The target is an NTF2 domain-containing protein from Hypocreomycetidae, possibly a single domain of it, and the starting design is a 72-residue minibinder. All structures and binding effects described here are computed, not measured.

Target sequence: MSLPDNDTQVKVSSEAADVFVSNYYQAINNRAALLPFYINSSSRYAIPADISINGAVVATPGDYSQLLEAQGTGAHYEIESFDAHVVNPSFQYGAPEHVQDNARVEKNGGKMSIAVTIMGKVQFGRGRDAPQKMFNETFVLVPNWESMGRNPPRGVKRWLIMSQNFRAL

Starting design: MVIIHKNKDFTLTLVLEDGKVKITLEGNPTEEELRYASAMILLHARTAPEEDYKKIYEALEEVRREWRRRNR

Predicted starting complex, target first:
Amino acid sequence: MSLPDNDTQVKVSSEAADVFVSNYYQAINNRAALLPFYINSSSRYAIPADISINGAVVATPGDYSQLLEAQGTGAHYEIESFDAHVVNPSFQYGAPEHVQDNARVEKNGGKMSIAVTIMGKVQFGRGRDAPQKMFNETFVLVPNWESMGRNPPRGVKRWLIMSQNFRAL
Amino acid sequence: MVIIHKNKDFTLTLVLEDGKVKITLEGNPTEEELRYASAMILLHARTAPEEDYKKIYEALEEVRREWRRRNR
């Protein structure tokens, strides 16, 4: 067992959260495809991501995209802060044999699961008087094992959503 | 245990290992931002054993006291 040291856990989880938060909400605001952010896009994960939006289960990232479209074209998500918390420094589910056999991946923080909690706001429409709602969103991020294979596609996500819970306040 | 809070103004990092707490503050938070960051770190640490939780709480309070001394 060659768990990542604390400096590695800090560096890797901070970068993972920074990149994920920036890219995910950019995709939300630009109406880009969401599937690439979720474990649903990886054959290494046999179950779909657990998506909860205001207490309602959403079956797929595509269904969530449709929900977002139904809210109208004026919604804009803005992030105030996030927290990153290393939940499991050695997450094993779905790891391929070549990763299980490679202690360097584990030592370098490549096998972590990370809880990311966001506080932000959703603005509906433009202008100073446009309605806003505060929101809290939590994600559990897990490794994208397919980003670690031979010749991974450029731009492939390093971390994927296994669990998502959104609440507007 | 590793917990990071970040916004546009600062990053606050908590590391707890073997009963030792290390807190790093990078950037220039307002007092309100620092209070909020402390609350969020404590929320994420809520499952820690009582002894460790108390150490985290005291370390965060010390960061706030030091911040006040430097910003008076």

The binder lays its first strand along a target strand, with backbone hydrogen bonds from binder V2, I4 and K6 to target V86, A84 and F82, respectively. The side chains of V2 and I4 face a target helix, V2 against Q9 and V10 (as well as strand residue V86), and I4 against V10 and S14. Binder K6 forms a salt bridge with target D18. On the strand's other face, binder I3, H5 and N7 meet target H85, D83 and S81, with H5 making a hydrogen bond.

From the binder's second strand, T13 touches target V10, while V15 rests against target N6 and E17 hydrogen-bonds to it. From the binder's first helix, M40 and H44 lie against target D83, and H44 also reaches T117. Each trial alters the best design so far, called the parent.

## Trial 1: E17N

Computationally, the binder carrying E17N compares very unfavorably with the parent. The second-strand glutamate hydrogen-bonds to target N6, whereas the asparagine variant cannot be placed reliably on the target. Asparagine can also form hydrogen bonds, so the missing negative charge may be what matters.

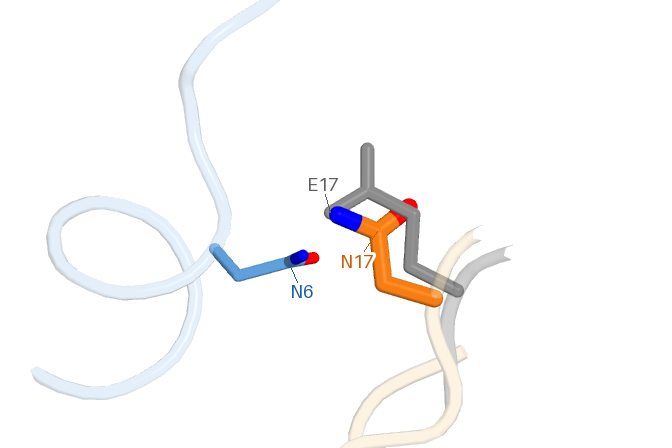
E17N beside target N6, with the variant laid onto the parent's pose; in close-ups the old side chain is gray, the new one orange and target residues blue. The close-ups each come from a single predicted structure, whose polar contacts are dashed; the text follows the consensus of the predictions, so the two can differ.

## Trial 2: V2Q

The V2Q variant is predicted to be a weaker binder than the parent. Valine sits against target Q9, V10 and V86 and pairs its backbone with V86. Glutamine keeps no lasting contact, and the binder docks differently. A long, polar side chain probably suits this largely nonpolar spot poorly.

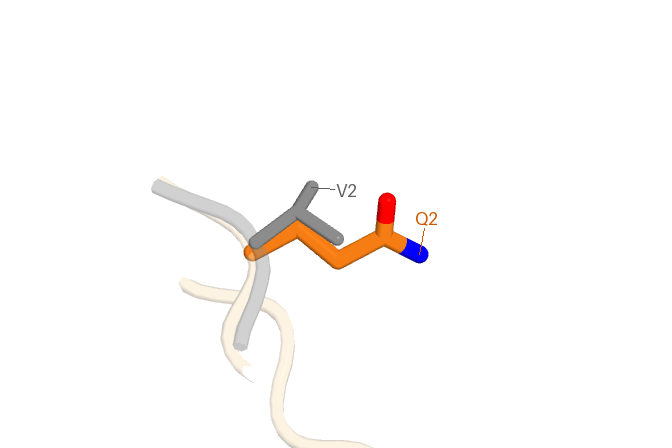
V2Q, with the old binder laid onto the new pose and no target residue close enough to draw.

## Trial 3: V2L

With V2L, the binder is expected to bind far less tightly. Valine's fit among target Q9, V10 and V86 gives way to an uncertain binding mode. Leucine is hydrophobic too, so shape seems important: valine is smaller, and its branch at the beta carbon favors a strand.

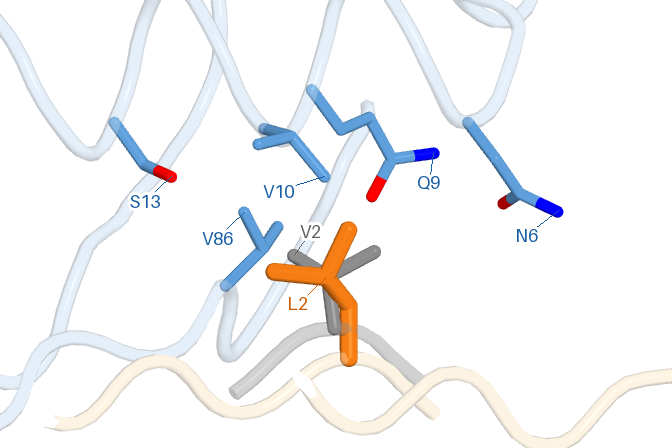
V2L with target N6, Q9, V10, S13 and V86.

## Trial 4: M1K

For M1K, predicted binding gets worse. Neither residue holds a contact with the target from the start of the first strand, yet the binder shifts to another pose. The contacts at this position do not explain the loss.

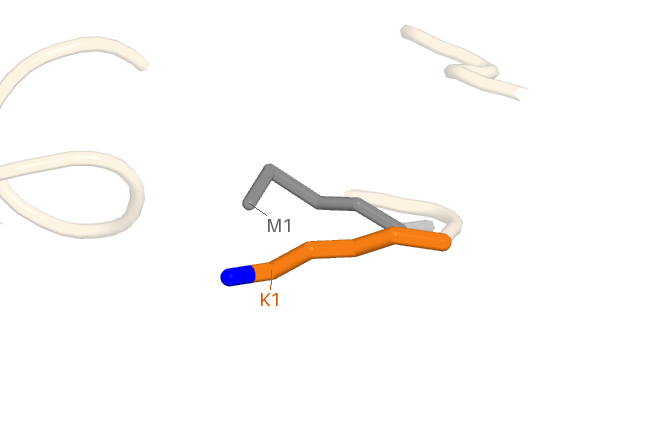
M1K, with the old binder laid onto the new pose and no target residue near enough to show.

## Trial 5: N28S

The N28S variant engages the target more strongly than the parent in the model. This loop position has no stable target contact before or after, so any benefit is presumably indirect, perhaps through the loop's conformation. N28S is carried forward.

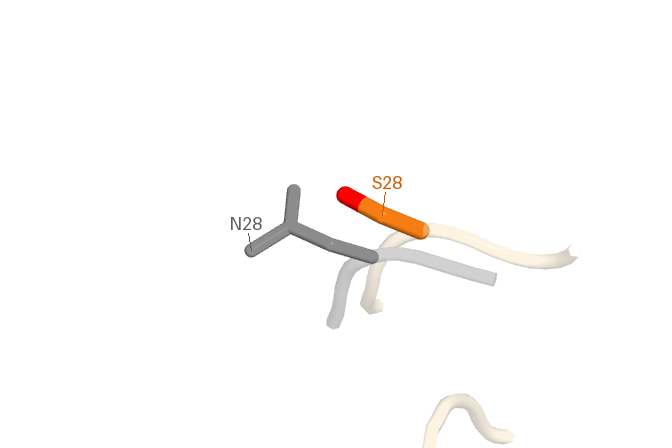
N28S, with no target residue within drawing range.

## Trial 6: V2Y

For the binder carrying V2Y, the computed association is strongly disfavored relative to the parent. No dependable pose emerges. The aromatic ring is likely too bulky for the space valine fills between target Q9, V10 and V86, right beside a backbone hydrogen bond.

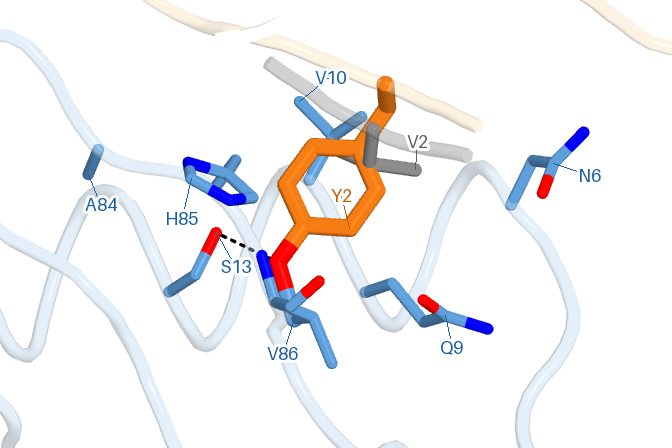
V2Y with target N6, Q9, V10, S13, A84, H85 and V86.

## Trial 7: K6R

The binder carrying K6R compares very poorly with the parent in computed binding. Lysine makes the salt bridge to target D18, lies against F82 and pairs with its backbone. Arginine keeps the charge, but the variant's placement is uncertain. Its broad guanidinium group may not fit where lysine's small amine does.

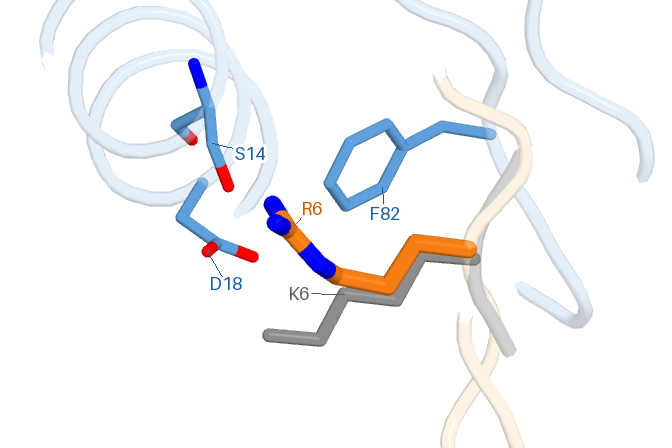
K6R with target S14, D18 and F82, the variant laid onto the parent's pose.

## Trial 8: Y36L

Y36L gives a binder predicted to be weaker than the parent. In the parent, this first-helix tyrosine rests on target M119, while leucine makes no persistent contact. Aromatic rings pair well with methionine, and the shorter leucine probably falls short of it.

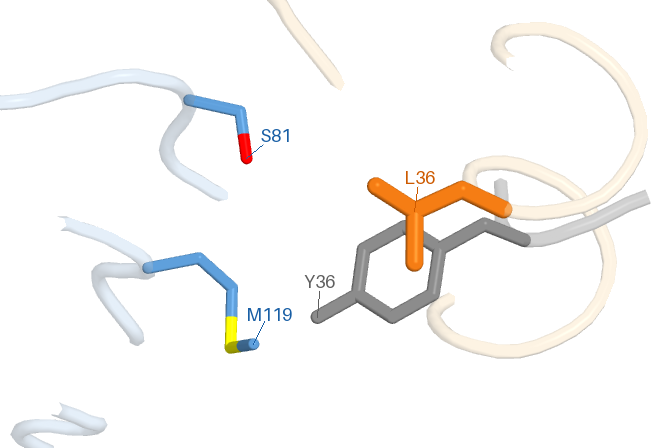
Y36L with target S81 and M119.

## Trial 9: R64I

With R64I, tighter binding is expected. The position lies in the binder's second helix, and neither side chain stays in touch with the target. An effect on the binder's own packing is possible, but the contacts offer no explanation. R64I joins N28S in the parent.

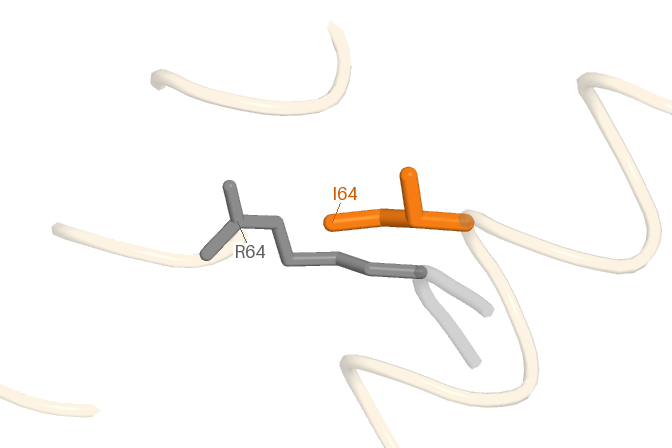
R64I, with no target residue close enough to draw.

## Trial 10: K8L

When it comes to K8L, modelled binding gets much worse. The lysine, in the loop after the first strand, only grazes target E80, and the leucine variant finds no convincing pose. So light a contact hardly accounts for the drop, though the positive charge may help near acidic E80.

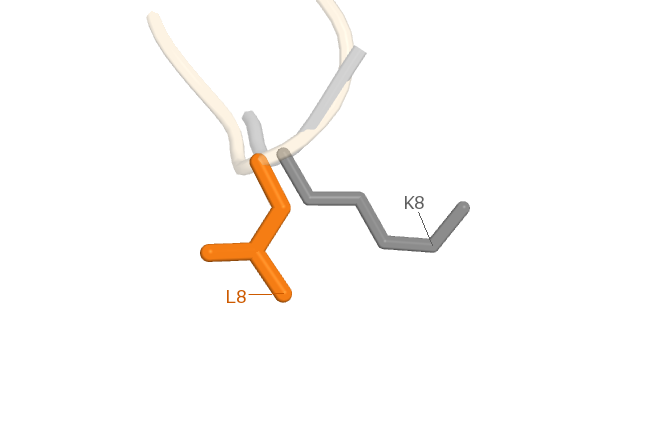
K8L, with the variant laid onto the parent's pose and no target residue near enough to show.

## Trial 11: I4F

The I4F variant is predicted to engage the target far less strongly than the parent. Isoleucine fits against target V10 and S14 while its backbone bonds to A84. With phenylalanine, the binding mode is unresolved. A rigid ring may crowd the target helix and disturb the middle of the strand pairing.

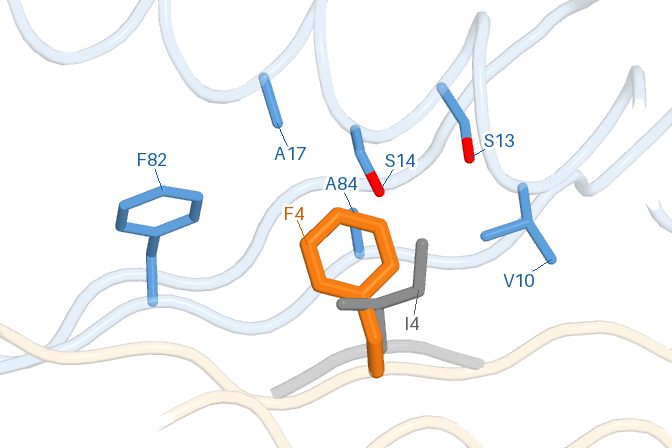
I4F with target V10, S13, S14, A17, F82 and A84.

## Trial 12: N7R

With N7R, the modelled association is heavily disfavored against the parent. Asparagine ends the first strand against target S81. Arginine holds no target contact, and the binder adopts a different pose, suggesting that a long, charged side chain is hard to accommodate here.

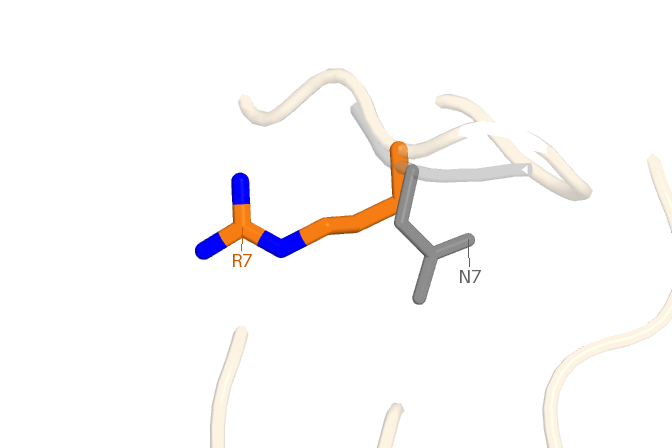
N7R, with the old binder laid onto the new pose and no target residue within drawing range.

## Trial 13: E17I

Computationally, E17I leaves the binder far behind the parent. Isoleucine still touches target N6 but cannot make glutamate's hydrogen bond. Both this change and E17N remove the carboxylate, which points to a preference for an acidic group.

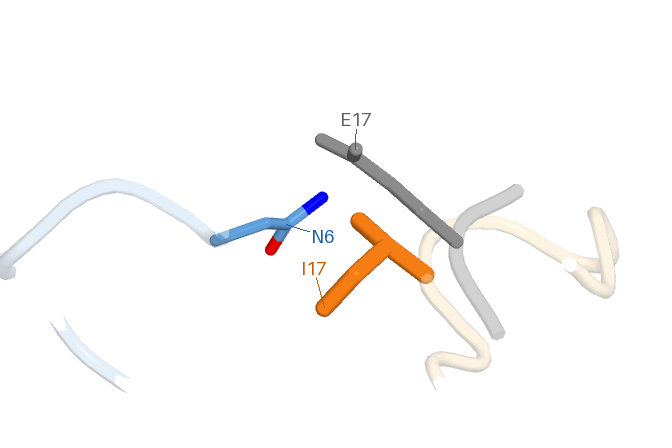
E17I with target N6.

## Trial 14: E17D

The E17D variant is predicted to be the stronger binder. Aspartate keeps the charge and the hydrogen bond to target N6, and also packs against that residue. Its shorter side chain may hold the carboxylate in place more snugly. Asparagine is nearly the same size, so the contrast with E17N again implicates charge. E17D is carried forward.

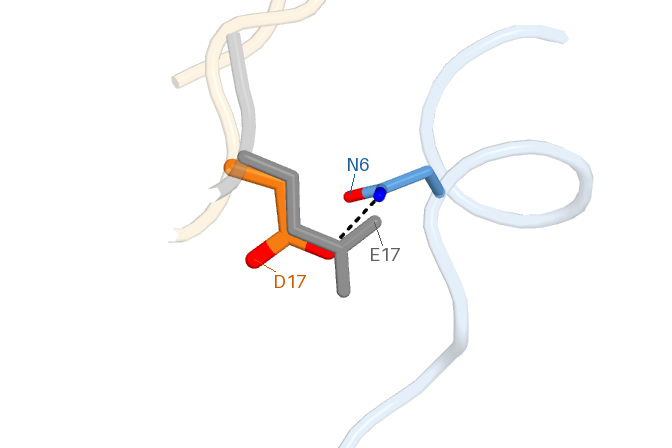
E17D with target N6.

## Trial 15: V2M

With V2M, the binder is expected to bind much less tightly. Valine's contacts with target Q9, V10 and V86 are replaced by no trustworthy pose. Even flexible methionine seems not to fit. Like glutamine, leucine and tyrosine, it is larger than valine and lacks the beta branch.

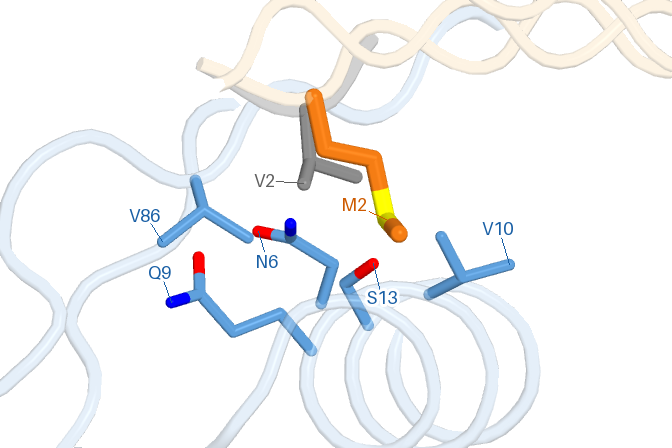
V2M with target N6, Q9, V10, S13 and V86, the variant laid onto the parent's pose.

## Trial 16: I4W, H5I and M40N

For I4W, H5I and M40N together, predicted binding gets much worse. Tryptophan keeps the backbone bond to target A84, hydrogen-bonds to S13 and spreads over S13, S14, A17 and F82 through A84, but loses isoleucine's contact with V10. At target D83, H5I trades a hydrogen bond for packing, and M40N does the reverse.

A wider contact surface is evidently not enough. Bulk at position 4 is a suspect, given I4F, as is a nonpolar residue against D83, but the three changes cannot be separated.

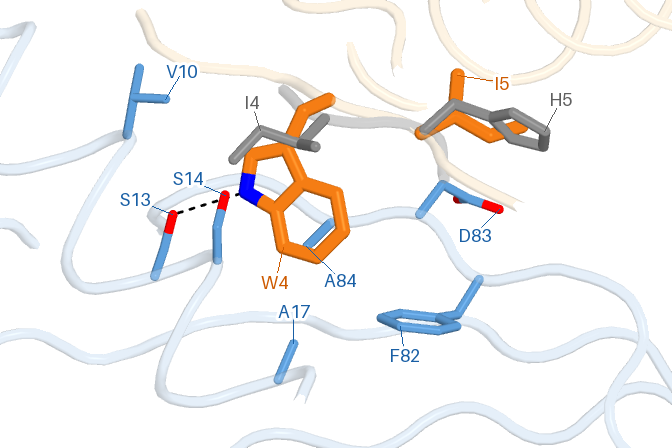
I4W and H5I with target V10, S13, S14, A17, F82, D83 and A84.

## Trial 17: D18N, Y36F and M40Q

The variant with D18N, Y36F and M40Q engages the target more strongly than the parent in the model. Binder position 18 is in a loop and has no regular target contact either way. In the current parent, Y36 only brushes target S81 and M119, whereas phenylalanine settles onto M119. Glutamine at 40 retains methionine's packing on target D83 and adds a hydrogen bond.

An amide beside a carboxylate and a nonpolar ring beside methionine are both plausible gains, though no single change can be credited. All three are carried forward.

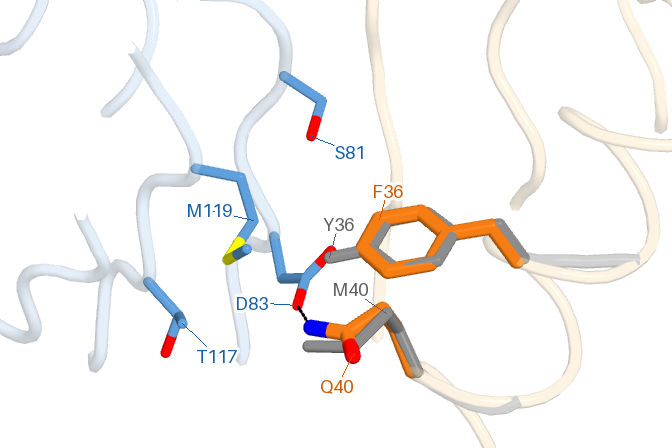
M40Q and Y36F with target S81, D83, T117 and M119.

## Trial 18: I4K, H5R and D17F

For the binder carrying I4K, H5R and D17F, the computed association is strongly disfavored, and no reliable pose is found. The changes put a charge where isoleucine meets target V10 and S14, replace the histidine bonded to D83, and remove the carboxylate bonded to N6. Earlier trials cast suspicion on positions 4 and 17, but the individual effects are unknown.

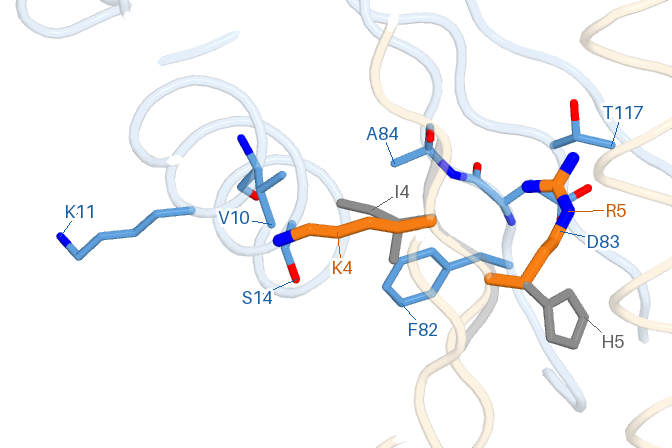
I4K and H5R with target V10, K11, S14, F82, D83, A84 and T117, the variant laid onto the parent's pose.

## The resulting design

The best design comes from trial 17 and carries E17D, D18N, N28S, Y36F, M40Q and R64I. It is predicted to bind far better than the starting design, with a confidently modelled interface. The first strand is unchanged, and binder H5, Q40 and H44 all now hydrogen-bond to target D83, with H44 also resting on target H85.

Final design: MVIIHKNKDFTLTLVLDNGKVKITLEGSPTEEELRFASAQILLHARTAPEEDYKKIYEALEEVIREWRRRNR

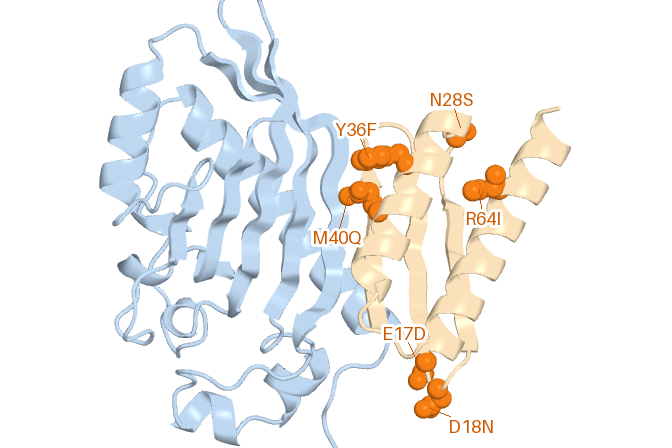
The whole final complex, with the target pale blue, the binder pale orange and side chains that differ from the start as orange spheres.

## What this target wants from a binder

The predictions favor a binder strand paired with the backbone of target F82, A84 and V86. Compact, beta-branched hydrophobic residues suit the side facing target V10: valine at binder position 2 and isoleucine at 4. Lysine at 6 supplies the salt bridge to target D18, and asparagine at 7 fits against S81.

Around this strand, the models favor an acidic residue at binder position 17, preferably aspartate, for target N6, and an aromatic ring at 36 for M119. The best design also surrounds target D83 with hydrogen-bond donors at 5, 40 and 44, although their separate contributions are untested.

The predictions argue against larger side chains at 2 and 4, arginine at 6 or 7, leucine at 8 or 36, lysine at 1, and loss of the charge at 17. Even conservative swaps on the paired strand are costly in these models, while the predicted gains all come from elsewhere, including positions that make no lasting contact with the target.